Client: Which surface of the target, a winged helix-turn-helix domain-containing protein from Muribaculum intestinale, does this antibody Fv cover?

Target: MVPIFTKFFYPVLKFLESGTVQNLKSAVLYVSDYFNLSDEDCQEKIKSGRATKVYDRVQWTMTYLKAAGLIISPKRGRYVITSKGKEVLNSDVTELNQKDLCKVSPEFEDFFHGKN

Starting Fv: VH: DVQLQESGPSLVKPSQTLSLTCSVTGDSIIGKEFSWIRKFPGNRLEYMGYVNAADDVYYNPSLKSRISITRDTSKNQYYLDLNSVTTEDTATYYCANWGLYYWGQGTLVTVSA VL: DIVLTQSPATLSVTPGNSVSLSCRASQSVGTDLHWYQQKSHESPRLLIKYATTRMSGIPSRFSGSGSGTDFTLSINSVETEDFGMYFCQQDDTDGWTFGGGTKLEIK

The predicted pose of the binder on its target:
Amino acid sequence: MVPIFTKFFYPVLKFLESGTVQNLKSAVLYVSDYFNLSDEDCQEKIKSGRATKVYDRVQWTMTYLKAAGLIISPKRGRYVITSKGKEVLNSDVTELNQKDLCKVSPEFEDFFHGKN
Amino acid sequence: DVQLQESGPSLVKPSQTLSLTCSVTGDSIIGKEFSWIRKFPGNRLEYMGYVNAADDVYYNPSLKSRISITRDTSKNQYYLDLNSVTTEDTATYYCANWGLYYWGQGTLVTVSA
Amino acid sequence: DIVLTQSPATLSVTPGNSVSLSCRASQSVGTDLHWYQQKSHESPRLLIKYATTRMSGIPSRFSGSGSGTDFTLSINSVETEDFGMYFCQQDDTDGWTFGGGTKLEIK
Repeated sequence: MVPIFTKFFYPVLKFLESGTVQNLKSAVLYVSDYFNLSDEDCQEKIKSGRATKVYDRVQWTMTYLKAAGLIISPKRGRYVITSKGKEVLNSDVTELNQKDLCKVSPEFEDFFHGKN
Repeated sequence: DVQLQESGPSLVKPSQTLSLTCSVTGDSIIGKEFSWIRKFPGNRLEYMGYVNAADDVYYNPSLKSRISITRDTSKNQYYLDLNSVTTEDTATYYCANWGLYYWGQGTLVTVSA
Repeated sequence: DIVLTQSPATLSVTPGNSVSLSCRASQSVGTDLHWYQQKSHESPRLLIKYATTRMSGIPSRFSGSGSGTDFTLSINSVETEDFGMYFCQQDDTDGWTFGGGTKLEIK
């Protein structure tokens, strides 16, 4: 079964820890292995049918991690970890959720909660 | 500014489904996450659940699979369905962003025969 | 579920005096404790996030303190617009919960 969106935050960031530039396809392969997903899980589509659930959730995860300043996108579809992202991985955390991103990133808090 | 507005019936009969809409203006709900909360007579607040950017849901276990939270990004709305209601579901229902930083005005729903 | 116990249930105060409202958690929530005000016919308003951080636009007479299980909302020199309900809320783990509230009323 494909995990909920929140479960992707840590393994996607972990995948990028080496500091090399990576793409979405490589991230999808990494998390599919990380979660021990079946072929059926990897083929499951989102409601619109335009993408797999795994791909869609990796893509949203990149958006959130970028908004938090934990990664940057030097080129469309390419991602690399920042020093702030490495600091998060150097802590004792093994999971991340939306609240964790808010706590480490005022920019993410503004992005996520809005400007009221 | 982002604004949230609840709408739906003010009176629902027992055993029916309570259906509410949260209309969001001032920003798109795409990539955003939203919650439902209710306040019972006597001032008790209960967190009901949320829908996230990837259409996953969290539901309060106390609602025992009676709850459904969905959204329609083309209408910039998200929805609450609560099945098999009883008089104990009489409450003011609020929508809010995920972190509960801003809330709609609330809508009173009375469940009565 | 983490139970949040607020005390007192009702607090009567003369404007100009200072008050403290208590919220006690059944287990540690670290600093994941938030304070809301709700006036009659209004929606809840977030005052303090993460135990101590005052939200933008909230008067400096409001302050929060505590961590773990014992939390306090302090209102220095209560004003007439401060009367209403006050709730604490925790989001440390799944199953977010609210306290039962404290009613702040004029003495």

Consultant: A largely helical face combining an aromatic patch (F5, W60, Y64, F112) with charged residues (R57, K99, K103, E109). Binder residues carry HC or LC, for heavy or light chain, and the rest are the target's; numbering is sequential along each chain. All structures and binding effects are computed, not measured, and may be mistaken.

Client: With the starting design as the reference, what does HC D56K/G99T do?

Consultant: HC D56 packs against I4, hydrogen-bonds to the F5 backbone and forms a salt bridge with R57; HC G99 grazes H113. The predicted loss is large, and no reliable pose emerges. Lysine may repel R57, though either mutation could be responsible.

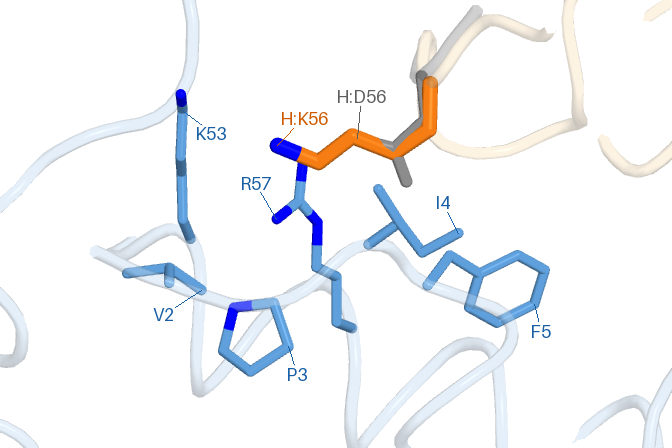
HC D56K overlaid on the reference pose near I4, F5 and R57, with the old side chain gray, the new orange and target residues blue. Throughout, dashed lines are the polar contacts of just the one model drawn; a bond that most other predictions lack is treated as absent in the text.

Client: And HC E33D with LC Y50G?

Consultant: HC E33 hydrogen-bonds to Y64 and Q98 and packs against Q98 and F112; LC Y50 lies against K99 and K103. The modelled interaction gets weaker. Aspartate keeps both hydrogen bonds but stops packing on Q98, and glycine loses the lysine contacts, so reduced packing is a plausible cause.

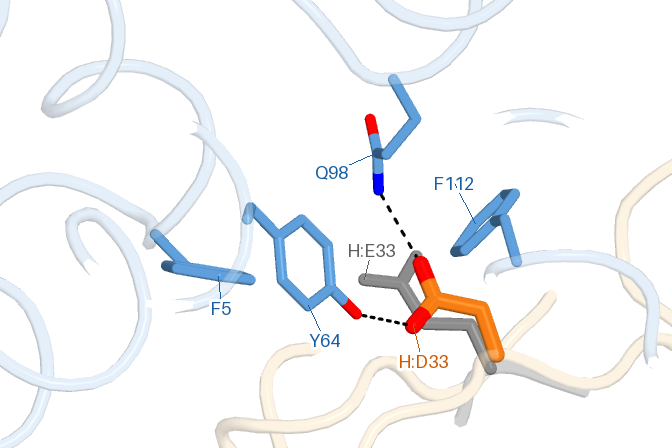
HC E33D with Y64, Q98 and F112.

Client: What about HC K32R/Y101D?

Consultant: HC K32 brushes F111 and F112, while HC Y101 hydrogen-bonds to E109 and packs against it and H113. Predicted affinity decreases. Arginine bonds to the F111 backbone and aspartate to H113, but the E109 contacts vanish, as does LC Y50 packing on K99. An acid near E109 may be unwelcome.

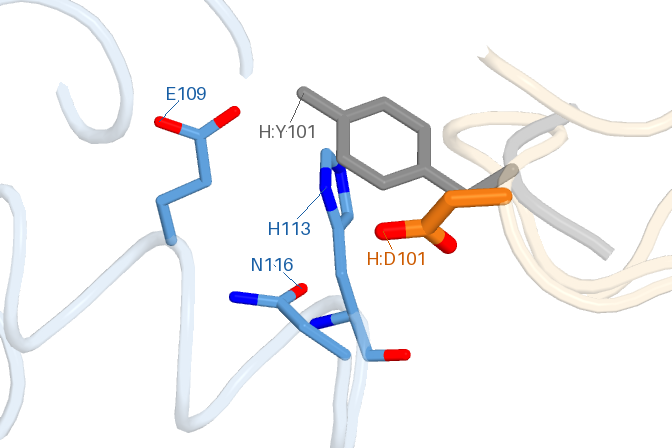
HC Y101D with E109 and H113.

Client: Suppose the only mutation is HC D56N.

Consultant: That replaces the aspartate touching I4, F5 and R57, and the calculation strongly disfavors it. Asparagine keeps the F5 backbone bond but loses the salt bridge and I4 packing, despite a new HC N97 contact with H113. As the two side chains are similar in size, the negative charge probably matters.

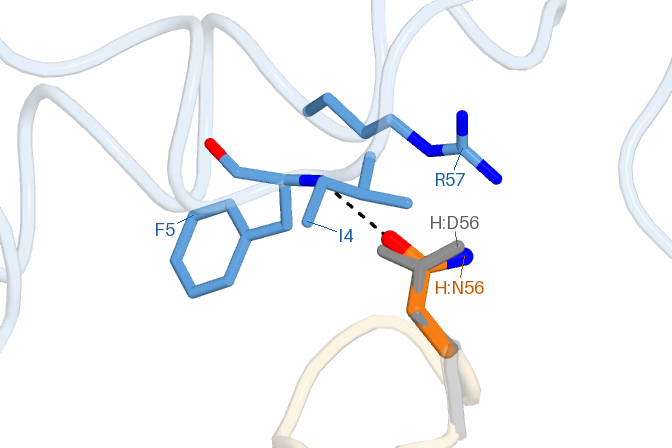
HC D56N with I4, F5 and R57.

Client: How does HC A54E/Y101D fare?

Consultant: HC A54 rests on F5, and HC Y101 on E109 and H113. Predicted affinity decreases sharply. Without a dependable pose, contacts can't explain it; glutamate may fit poorly beside F5, but the aspartate could contribute too.

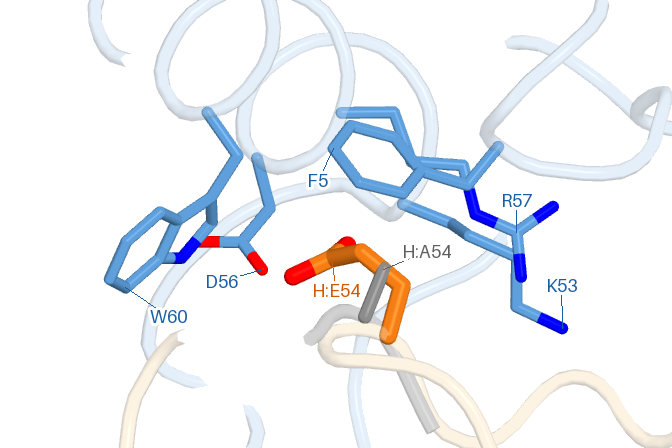
HC A54E with F5, R57 and W60.

Client: What happens with HC Y58H?

Consultant: The tyrosine has no stable target contact. This step brings a predicted gain and becomes the reference. Histidine only skims I4, too little to explain the result.

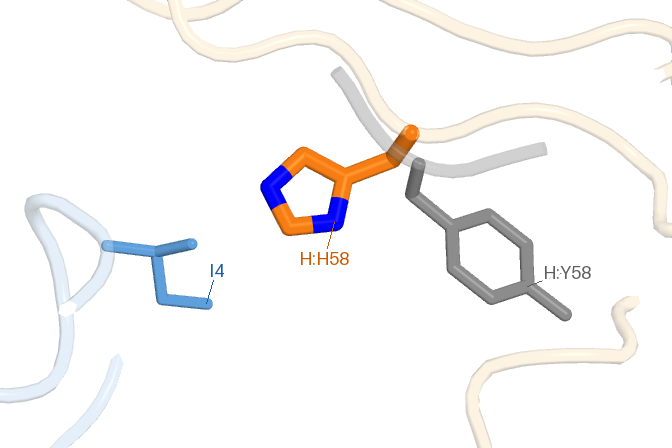
HC Y58H with I4.

Client: And HC Y50N?

Consultant: This tyrosine just reaches Q98. Predicted affinity is essentially unchanged, so the reference stays. Asparagine makes no lasting contact, suggesting the light touch adds little.

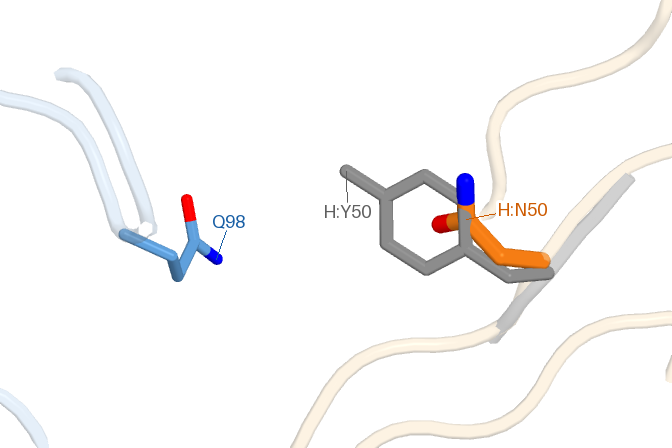
HC Y50N with Q98.

Client: What about HC E33I/A53V?

Consultant: HC E33 bonds to Y64 and Q98 and packs on Q98 and F112; HC A53 sits against W60 and Y64. The modelled interaction gets much stronger, and both mutations enter the reference. Isoleucine keeps only the F112 packing, while valine adds F5. HC Y50 now hydrogen-bonds to Q98, and HC A54 reaches R57. Branched hydrocarbons probably suit this aromatic patch, and burying glutamate may be costly, but the credit can't be divided.

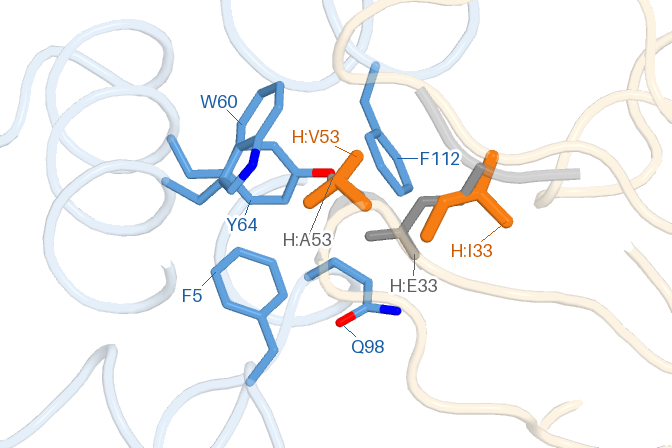
HC E33I/A53V with F5, W60, Y64, Q98 and F112.

Client: What does HC Y50F/W98Y do?

Consultant: HC Y50 has that bond to Q98, and HC W98 spans Q98, K99 and F112. The pair is disfavored by the calculation. Phenylalanine lacks the bonding hydroxyl, and the smaller ring at HC 98 retains only F112. New contacts from HC N97 and LC D32 apparently don't compensate.

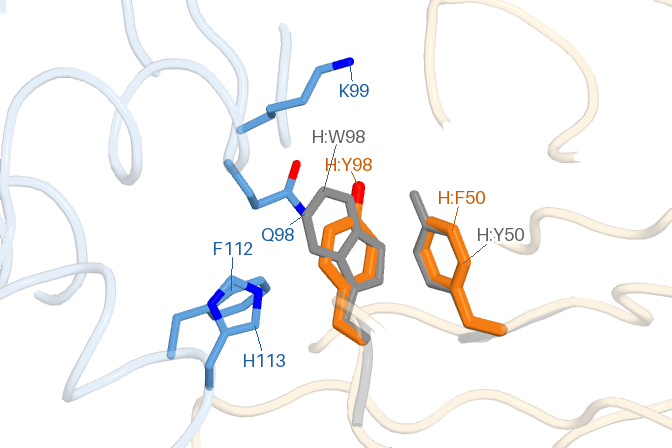
HC Y50F/W98Y with Q98, K99 and F112.

Client: And LC T52S?

Consultant: The threonine makes no persistent target contact. The calculation is indifferent, and the reference stands. Serine makes none either, which likely explains it.

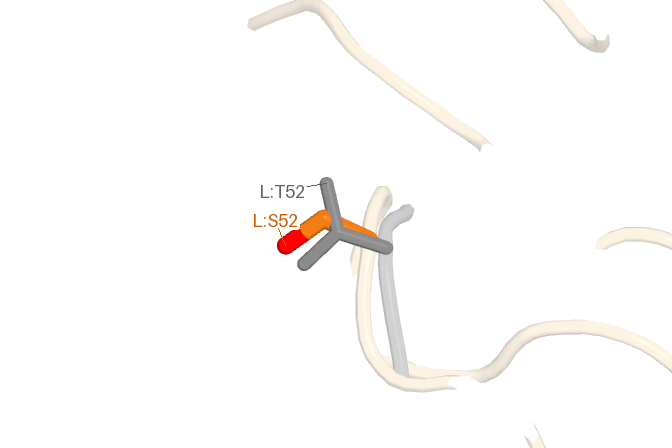
LC T52S, with no target residue close enough to draw.

Client: How about LC Y50E?

Consultant: In the reference, this tyrosine packs against K103. The modelled interaction stays about level, so the mutation isn't kept. Glutamate only grazes K103, forming no salt bridge, and LC D32 gains packing on K99. The HC Y50 bond to Q98 also disappears, so neither it nor the LC ring seems essential.

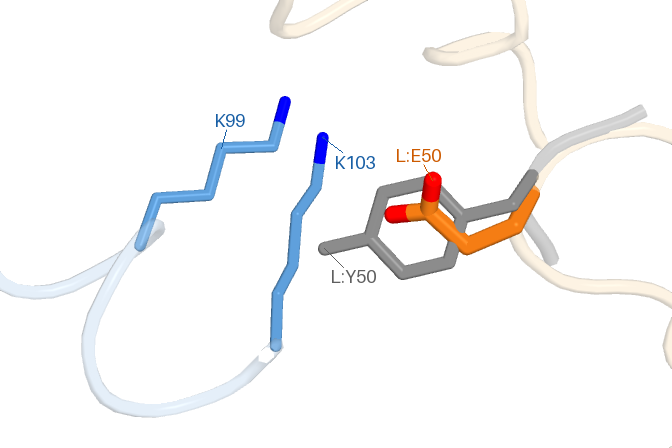
LC Y50E with K99 and K103.

Client: What comes of HC N52M/H58W?

Consultant: HC N52 packs against F5, and HC H58 skims I4. There is a large predicted loss. Methionine touches F5 and T6, but tryptophan finds no stable contact. Despite gains elsewhere, HC V53 leaves Y64, HC A54 leaves F5 and the HC Y50 bond goes. The added bulk may displace this loop.

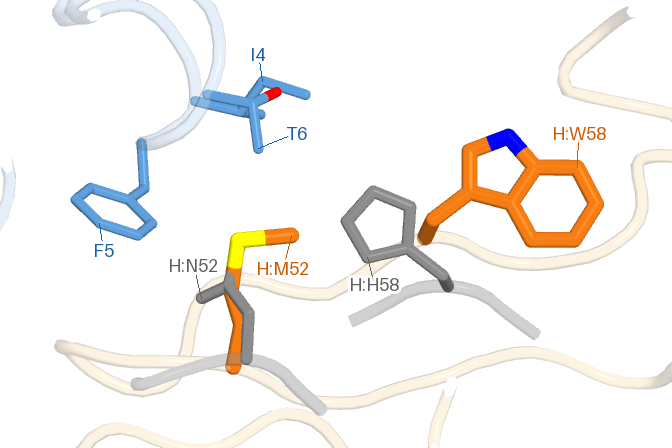
HC N52M/H58W with I4, F5 and T6.

Client: And HC K32L/H58F?

Consultant: HC K32 now lies against F112, and HC H58 skims I4. Predicted affinity increases, making this the reference. Leucine keeps F112 and phenylalanine packs against I4. HC D1, HC I30 and HC Y102 gain contacts, while HC V53 loses Y64 and HC G99 its bond to H113. Nonpolar side chains plausibly suit both hydrophobic partners, though neither mutation is isolated.

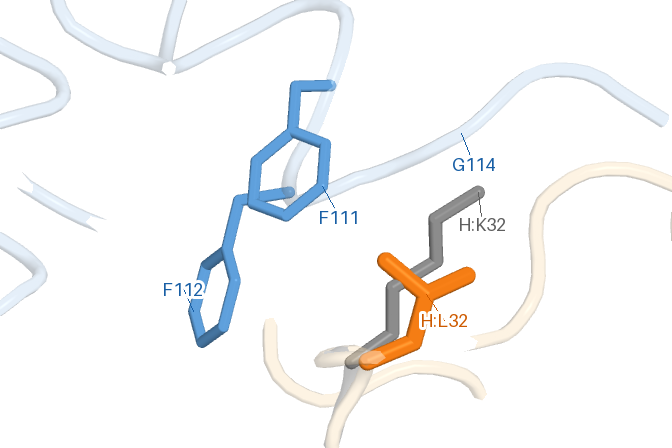
HC K32L with F111, F112 and G114.

Client: What about HC G99I/Y101M?

Consultant: HC G99 grazes H113; HC Y101 bonds to E109 and packs on H113. The modelled interaction weakens. Isoleucine meets E109 and methionine keeps H113, but the E109 bond goes and, among other shifts, HC F58 leaves I4. Replacing a hydrogen-bond donor with nonpolar neighbors may suit E109 poorly.

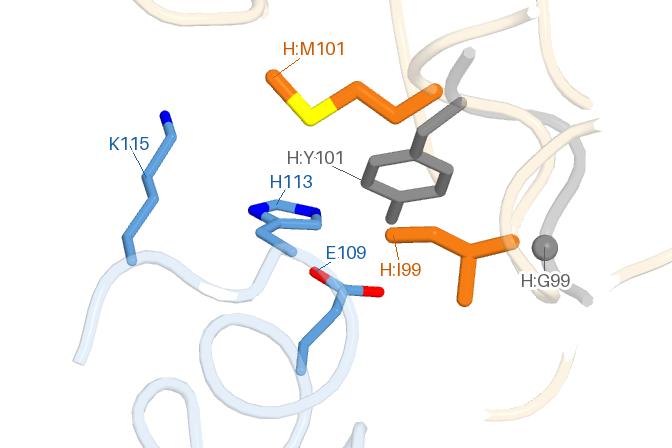
HC G99I/Y101M with E109, H113 and K115.

Client: How does HC V53P/Y101P turn out?

Consultant: HC V53 contacts F5 and W60, and HC Y101 contacts E109 and H113. The calculation heavily disfavors this step. Proline at HC 53 trades F5 for Y64, and at HC 101 keeps only H113. Prolines restrict the backbone and may reshape both loops.

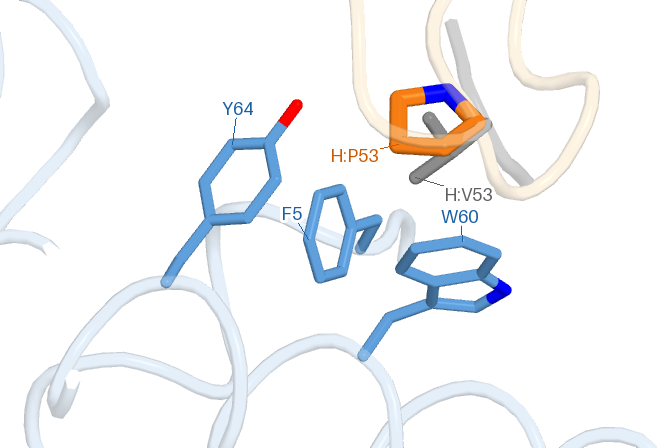
HC V53P with F5, W60 and Y64.

Client: And HC Y50M/A54L?

Consultant: HC Y50 bonds to Q98, and HC A54 nestles against F5 and R57. Predicted affinity decreases greatly. Methionine loses Q98. Leucine adds the target's D56 and W60, yet HC N52 and HC V53 both lose F5. Crowding by leucine is a likely cause, though it isn't tested alone.

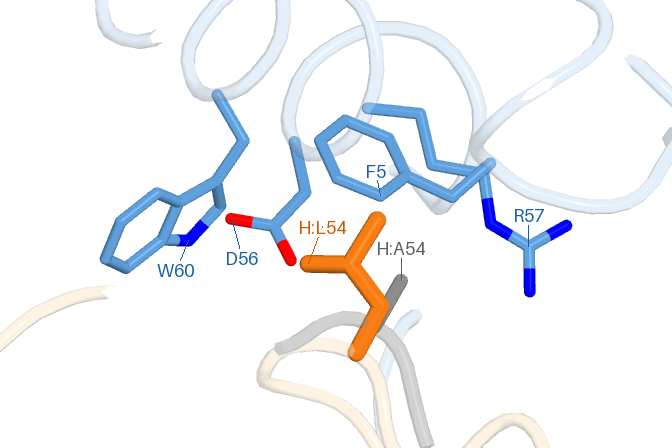
HC A54L with the target's F5, D56, R57 and W60.

Client: Which design comes out best overall?

Consultant: The one carrying HC K32L/E33I/A53V/Y58F, with a large predicted gain over the start and a confidently modelled interface.

Final Fv: VH: DVQLQESGPSLVKPSQTLSLTCSVTGDSIIGLIFSWIRKFPGNRLEYMGYVNVADDVFYNPSLKSRISITRDTSKNQYYLDLNSVTTEDTATYYCANWGLYYWGQGTLVTVSA VL: DIVLTQSPATLSVTPGNSVSLSCRASQSVGTDLHWYQQKSHESPRLLIKYATTRMSGIPSRFSGSGSGTDFTLSINSVETEDFGMYFCQQDDTDGWTFGGGTKLEIK

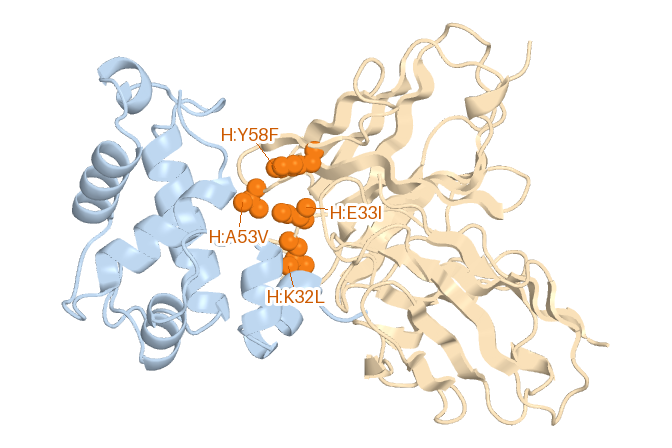
The final complex, with the target pale blue, the binder pale orange and side chains differing from the start as orange spheres.

Client: So what does this target want from a binder?

Consultant: The predictions favor nonpolar packing ringed by polar partners: leucine and isoleucine at HC 32 and 33 against F112, valine at HC 53 against F5 and W60, and phenylalanine at HC 58 against I4. The clearest single requirement is aspartate at HC 56, facing R57. LC D32 and LC D91 pair with K99, and LC K49 with E109, though these are untested.

On evidence from paired mutations, the predictions also favor keeping HC W98 across Q98, K99 and F112, HC Y101 bonded to E109, and small residues at HC 54 and 99. They argue against removing the HC 56 charge, adding bulk around F5, or placing prolines in these contact loops.